Nanobody swaps against Cystatin-B

The target is Cystatin-B: MMCGAPSAAQPATAETQNMADQVRSQLEEKENKKFPVFEAVSFRSQVVAGTNYFIKVHVGDEEFVHLRVFQSLPHENKPLTLSNYQTNKAKHDELSYF

The starting nanobody, numbered sequentially along its chain, is: QVKLQESGGGLVQPGESLTLSCAVSVRISSFFAMGWYRQAPGKQREMVASINFIGAAYYLDSVKGRFTVSRDNTKNTVKLQMNSLKPEDTAIYYCNAQRYRGGKPVNYWGQGTQVTVSS

Modelled complex:
């Protein structure tokens, strides 16, 4: 079994913020833009031989981004990966599987 | 300075249970994964059980259903409940904690505790 269903959305925690911080530079490189405001708001998780996290991040004003961050199994010793993202999201846009 | 200290190992007979405990010198909420590895003589170290910060647990197939990993953020501990122990479970068991710094995983290890299951 390779994939479970994503969890319900949950409020961000300190761990979620730390995870967002670890991939902020990957987003900044892909967008060629700095995000001095980068506050995790909520997240979902999905177990897939590792874990996907779908994180809503407030990036200032009324603008949000959704991140997909992959955490491999611990023994693989791999960095967190920003595997996909969506920009120009609104506060109440639903975190979906993407 | 992160220190991990295992306890609870020992000599038991097949079918018996042990609880391993790992005390951590810093708040365990700073780690994205914590768990237990083991190394038997002449074998490579293998992950036995791991639990991430959302509570998802992963187990080596041969221990699934017999071992349970848990973390207690209040007590700063990670535990491994080992039931129905078999001689094949004989190994040194190591506590592990993993977090990310500078984009790379950083692993912290305890000194290990011996578990011996004799016939």
């Amino acid at each position: 079994m390779m994939c479970g269903a994503p969890s319900a959305a949950q409020p961000a925690t300190a761990e979620t913020q730390n995870m967002a911080d670890q991939v902020r530079s990957q987003l900044e490189e892909k967008e060629n833009k700095k995000f001095p405001v980068f506050e995790a708001v909520s997240f979902r998780s999905q177990v897939v031989a590792g874990t996907n996290y779908f994180i809503k991040v407030h990036v200032g004003d009324e603008e949000f981004v959704h991140l997909r961050v992959f955490q491999s199994l611990p023994h693989e010793n791999k960095p967190l990966t920003l595997s996909n993202y969506q920009t120009n999201k609104a506060k109440h846009d639903e975190l979906s599987y993407f | 300075q992160v220190k991990l200290q295992e306890s609870g190992g020992g000599l038991v007979q097949p079918g018996e249970s042990l609880t391993l405990s790992c005390a951590v010198s810093v708040r365990i909420s700073s780690f994205f994964a914590m768990g237990w590895y083991r190394q038997a003589p002449g074998k490579q170290r293998e992950m036995v059980a791991s639990i991430n910060f959302i509570g998802a647990a992963y187990y080596l197939d041969s221990v699934k259903g017999r071992f349970t990993v848990s973390r207690d953020n209040t007590k700063n501990t990670v535990k491994l409940q080992m039931n129905s122990l078999k001689p094949e479970d004989t190994a040194i068991y190591y506590c592990n904690a993993q977090r990310y710094r500078g984009g790379k995983p950083v692993n912290y290890w305890g000194q290990g505790t011996q578990v011996t299951v004799s016939s």

Every structure and every effect on binding described here comes from computation, not from experiment.

1. Q: What is the binding consequence of swapping Y to L at position 100, G to Y at 103 and N to G at 107, all in CDR3? A: Predicted binding falls sharply, so the starting design remains the template, the best design so far. There, Y100 rests against the target's Q22, P79 and L80, the backbones of Y100 and G103 hydrogen-bond to Q22, and N107 bonds to the target's N77. The mutant cannot be placed reliably, so its contacts are unknown.

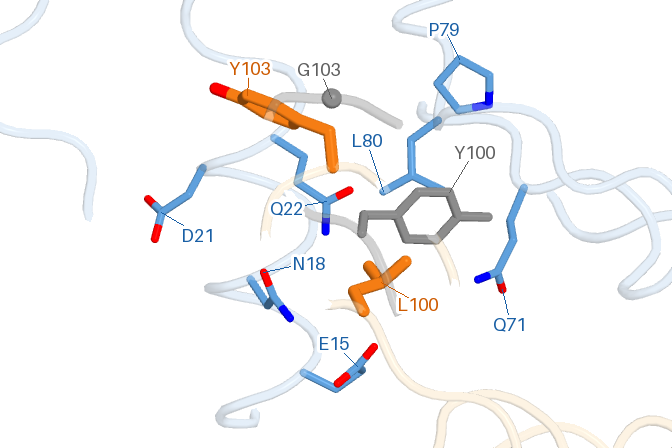
Y to L at 100 and G to Y at 103 near the target's Q22, P79 and L80, with old side chains gray, new ones orange and target residues blue. Throughout, dashed lines are the polar contacts of just the one model drawn; the text goes by what most predictions agree on, which may be fewer bonds.

2. Q: Does swapping F to L at position 32, F to R at 53 and N to P at 107 improve binding, or is it a liability? A: It is a large predicted liability, and the modelled placement is uncertain. In the template, F32 in CDR1 touches the target's N18 and M19, while F53 in CDR2 touches its E15, M19 and Y53. Arginine may suit this partly greasy patch poorly, and proline cannot reproduce the side-chain bond of N107.

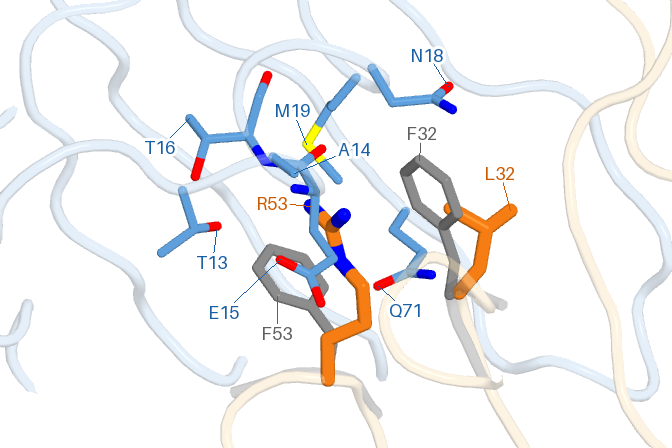
F to L at 32 and F to R at 53, laid onto the template's pose, near the target's E15, N18 and M19.

3. Q: Is swapping G to D at position 102, G to A at 103 and P to L at 105 deleterious to binding? A: Yes, it is predicted to be, with no dependable pose. In the template, G102 grazes the target's Q22, G103 bonds to it, and P105 lies against the target's N77 and K78. Glycine and proline strongly influence loop shape, so CDR3 may lose its fit.

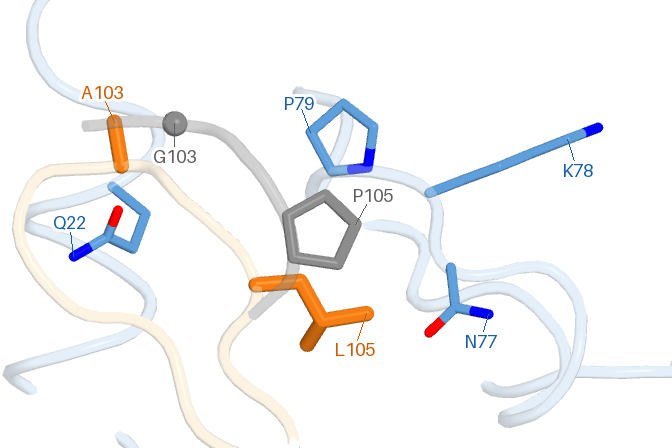
P to L at 105 and G to A at 103 near the target's Q22, N77 and K78.

4. Q: What follows from swapping S to Y at position 29, I to M at 54 and Q to W at 98? A: Much weaker binding is predicted, and the mutant finds no convincing position. The template's S29 only brushes the target's E15, and I54 meets the target's F43 and Y53. Q98 hydrogen-bonds to the target's P74 backbone and N77, a role bulky tryptophan probably cannot fill, though the other swaps may share the blame.

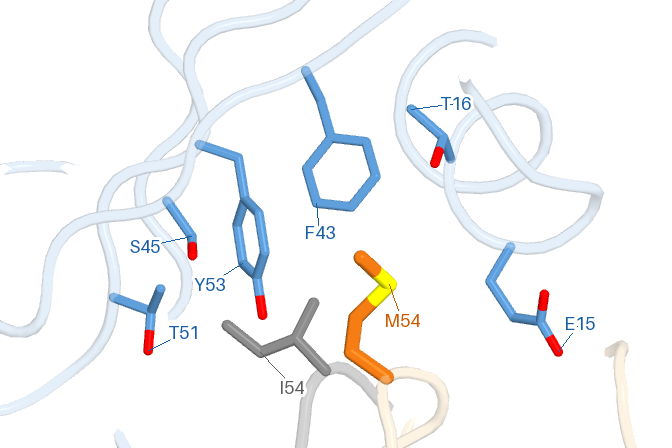
I to M at 54 near the target's F43 and Y53.

5. Q: Does A to T at position 33 improve binding, or is it a liability? A: It improves predicted binding, and this mutant becomes the template. Threonine keeps the CDR1 alanine's contact with the target's P74, and its hydroxyl allows a new hydrogen bond to the target's Q71. The backbones of binder G102 and G103 also gain bonds to the target's Q22 and L80, respectively. These gains apparently outweigh binder Y58 letting go of the target's V47, G50 and T51.

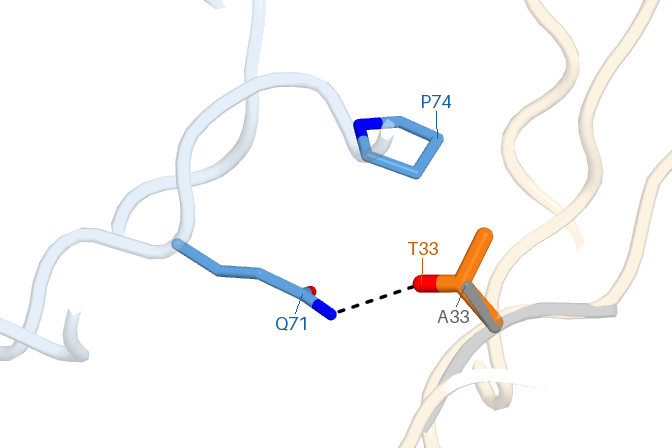
A to T at 33 beside the target's Q71 and P74.

6. Q: Is swapping F to A at position 32, S to E at 50 and Y to P at 58 deleterious? A: Yes, severely so in the prediction, which yields no trustworthy pose. The mutant drops the rings that meet the target's N18 and M19 (binder F32) and L73 (binder Y58). It also puts a charge where the small S50 touches the target's P74. Any of these could be costly.

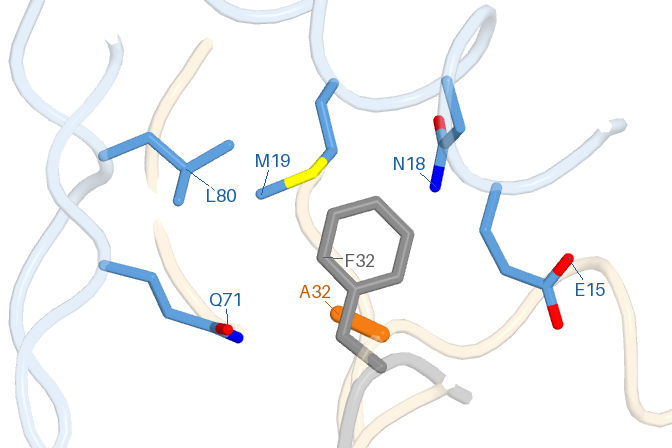
F to A at 32 near the target's E15, N18 and M19.

7. Q: What is the consequence of swapping S to L at position 50, F to M at 53 and R to V at 101? A: Predicted binding is reduced. Residue 50 now reaches the target's H75 as well as P74, and residue 101 stays marginal. However, M53 lacks phenylalanine's contact with the target's M19, and binder N52 and I54 lose the target's Y53. Looser CDR2 packing is a plausible cause, despite new bonds from binder Y58 and Y100.

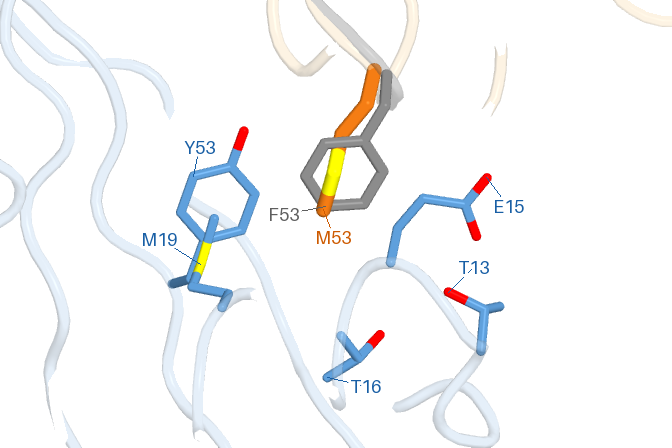
F to M at 53 near the target's E15, M19 and Y53.

8. Q: Does G to D at position 102 improve binding, or is it a liability? A: Neither; it is predicted to be neutral, and the template stays. Both residues bond to the target's Q22 through the backbone, which probably explains why the side chain matters little.

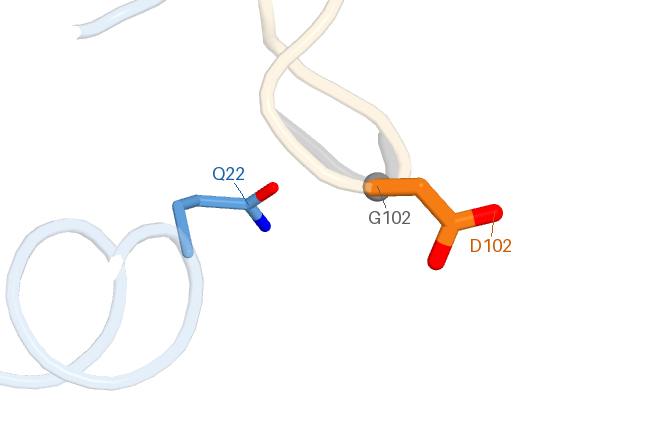
G to D at 102 beside the target's Q22.

9. Q: Is R to E at position 101 deleterious to binding? A: No, it is computed to be neutral, and it is not kept. Either side chain merely skims the target's Q22, so reversing the charge seems to have little to act on.

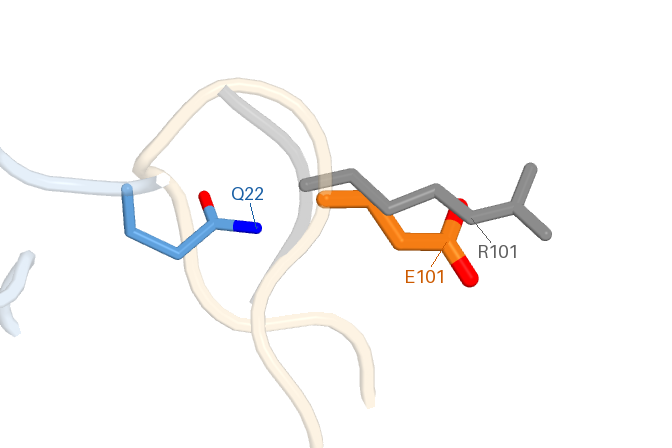
R to E at 101 near the target's Q22.

10. Q: What is the binding consequence of F to L at position 32 alone? A: Predicted binding is essentially unaltered, and the template stands. Leucine leans on the target's E15 instead of N18 and M19, suggesting that this position does not need an aromatic ring.

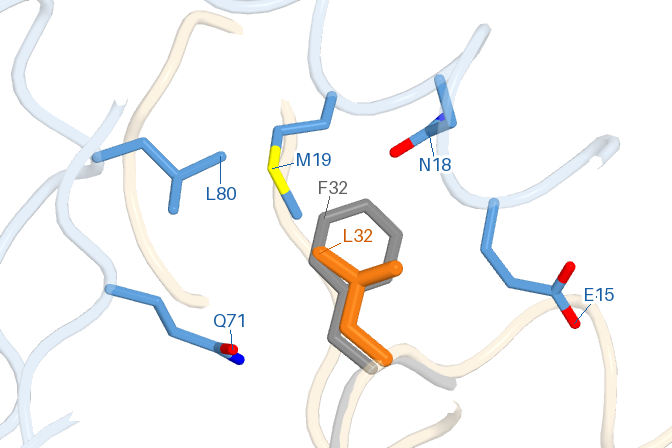
F to L at 32 near the target's E15, N18 and M19.

11. Q: Does F to L at position 53 improve binding, or is it a liability? A: It is a predicted liability. Phenylalanine spans the target's E15, M19 and Y53, whereas leucine holds no lasting contact. Binder N52 and I54 again lose the target's Y53, and gains by I54 and Y58 elsewhere do not compensate. The broad, flat ring appears to matter here, beyond hydrophobicity alone.

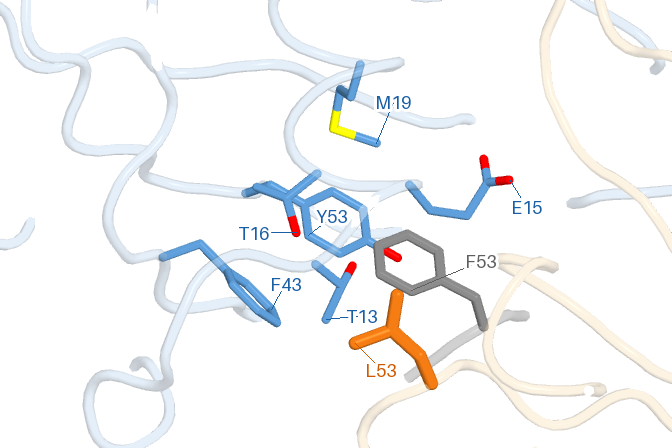
F to L at 53 near the target's E15, M19 and Y53.

12. Q: Is swapping F to L at position 32, I to P at 54 and G to D at 102 deleterious? A: No; it is predicted to be advantageous, and all three swaps enter the template. L32 touches the target's E15 and M19 rather than N18 and M19, and D102 keeps the backbone bond to Q22. P54 retains isoleucine's contacts with the target's F43 and Y53, while binder F53 trades M19 for F43. The swaps at 32 and 102 are neutral alone, which points toward proline, perhaps stiffening CDR2, but it is never tested by itself.

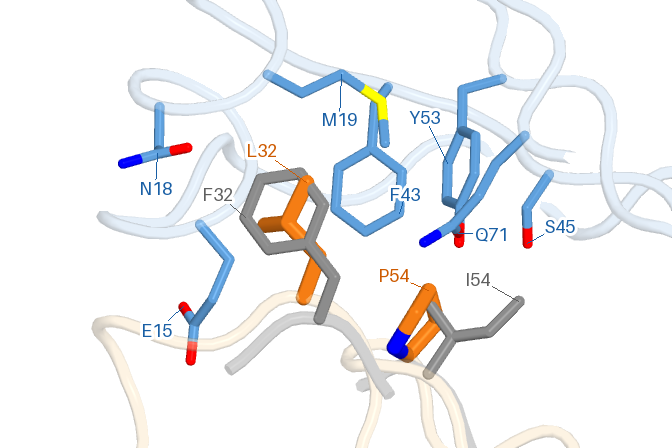
F to L at 32 and I to P at 54 near the target's E15, M19, F43 and Y53.

13. Q: What follows from swapping L to I at position 32, Y to R at 58 and Y to F at 100? A: Predicted binding barely changes, so the template stays. I32 and F100 keep their predecessors' contacts, suggesting that the hydroxyl at 100 is dispensable. R58 still touches the target's L73 and adds bonds to its V48 and G50 backbones, and binder R71 gains a salt bridge to the target's E15. Lost contacts with the target's P74 and T51 may offset these gains.

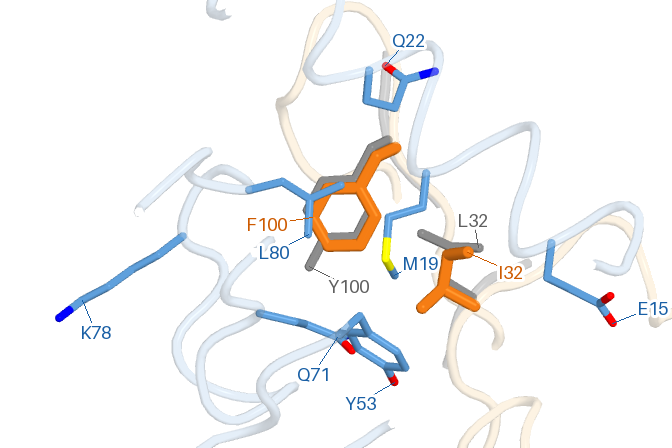
Y to F at 100 and L to I at 32 near the target's E15, M19, Q22 and L80.

14. Q: Does swapping F to Q at position 53, P to V at 54 and G to Y at 103 improve binding, or is it a liability? A: It is a major predicted liability. Q53 bonds to the target's T13 but gives up its F43 and Y53, and V54 also loses Y53 while reaching Q10. Y103 keeps the bond to the target's Q22 but loses the backbone pairing with L80, and binder Y100 and D102 lose their bonds to Q22. Both loops' anchors seem to suffer.

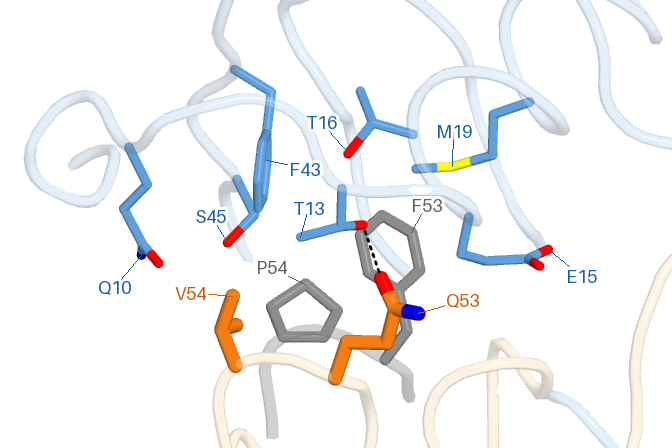
F to Q at 53 and P to V at 54 near the target's Q10, T13, E15 and F43.

15. Q: Is swapping A to I at position 56, R to G at 99 and R to E at 101 deleterious? A: No; binding is predicted to improve, and all three swaps join the template. Alanine in CDR2 hardly reaches the target's V47, whereas the larger isoleucine packs against it, and binder Y58 regains its bonds to the target's G50 backbone and T51. Residue 99 has no stable contact either way, and 101 remains peripheral. The hydrophobic packing is the likeliest explanation, though it is not isolated.

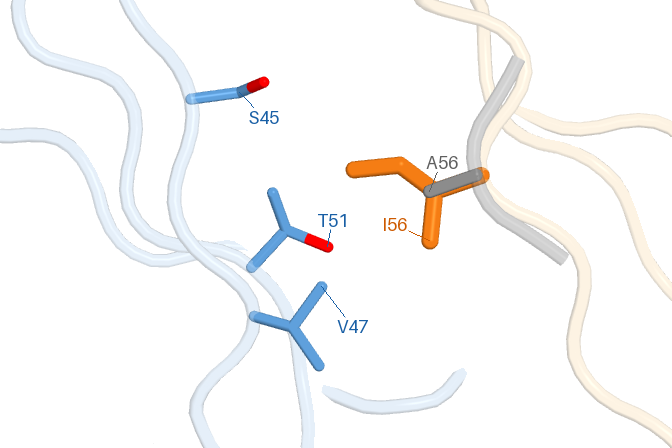
A to I at 56 near the target's S45, V47 and T51.

16. Q: What is the consequence of swapping F to H at position 53, P to R at 54 and Q to H at 98? A: Predicted binding drops steeply, and no reliable pose emerges. The template's F53 covers the target's E15, T16, M19, F43 and Y53, with P54 also on the last two. More polar replacements probably suit that surface badly, and histidine may miss the bonds Q98 makes to the target's P74 and N77.

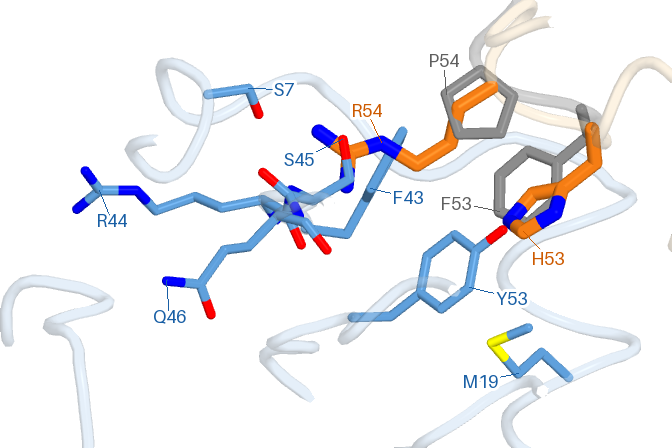
F to H at 53 and P to R at 54, laid onto the template's pose, near the target's M19, F43 and Y53.

17. Q: Does swapping L to K at position 32, I to L at 56 and N to S at 107 improve binding, or is it a liability? A: It is a heavy predicted liability, with the placement in doubt. Lysine brings charge where L32 meets the target's E15, N18 and M19, leucine reshapes the side chain facing its V47, and serine may be too short to reach its N77. The separate effects cannot be told apart.

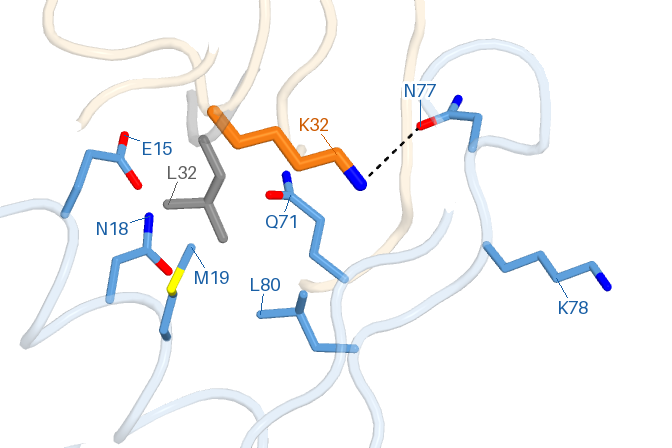
L to K at 32 near the target's E15, N18 and M19.

The best design is mutant 15, carrying L32, T33, P54, I56, G99, E101 and D102. It is predicted to bind far better than the start, with a moderately confident modelled interface. Its sequence is: QVKLQESGGGLVQPGESLTLSCAVSVRISSFLTMGWYRQAPGKQREMVASINFPGIAYYLDSVKGRFTVSRDNTKNTVKLQMNSLKPEDTAIYYCNAQGYEDGKPVNYWGQGTQVTVSS

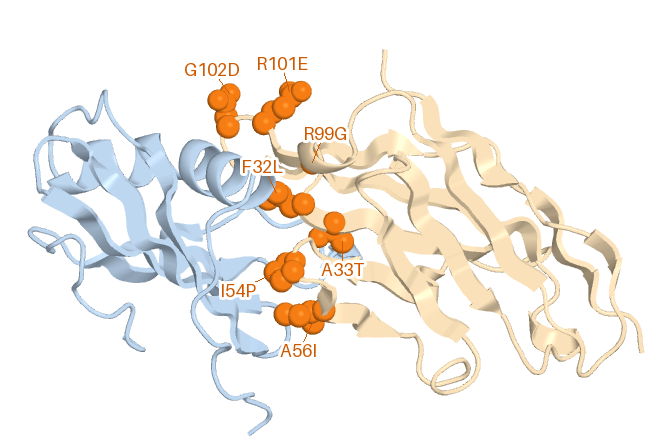
The final complex, with the target pale blue, the binder pale orange and side chains that differ from the start as orange spheres.

For this target, the predictions favor hydrophobic cover of its helix and neighboring strands: phenylalanine at binder position 53 over the target's M19, F43 and Y53, proline beside it at 54, isoleucine at 56 against V47, and leucine, isoleucine or phenylalanine at 32. They also favor well-placed hydrogen bonds, from binder T33 to the target's Q71, N52 and Y58 to its T51, and Q98 and N107 to its N77. In CDR3 they favor an aromatic at 100, glycine at 103 and proline at 105, along the target's Q22 and N77 to L80, while 101 and 102 tolerate acidic side chains.

The predictions argue most clearly against replacing binder F53. They also discourage alanine or lysine at 32 and swaps at 98, 103, 105 or 107, although that evidence comes only from combined swaps.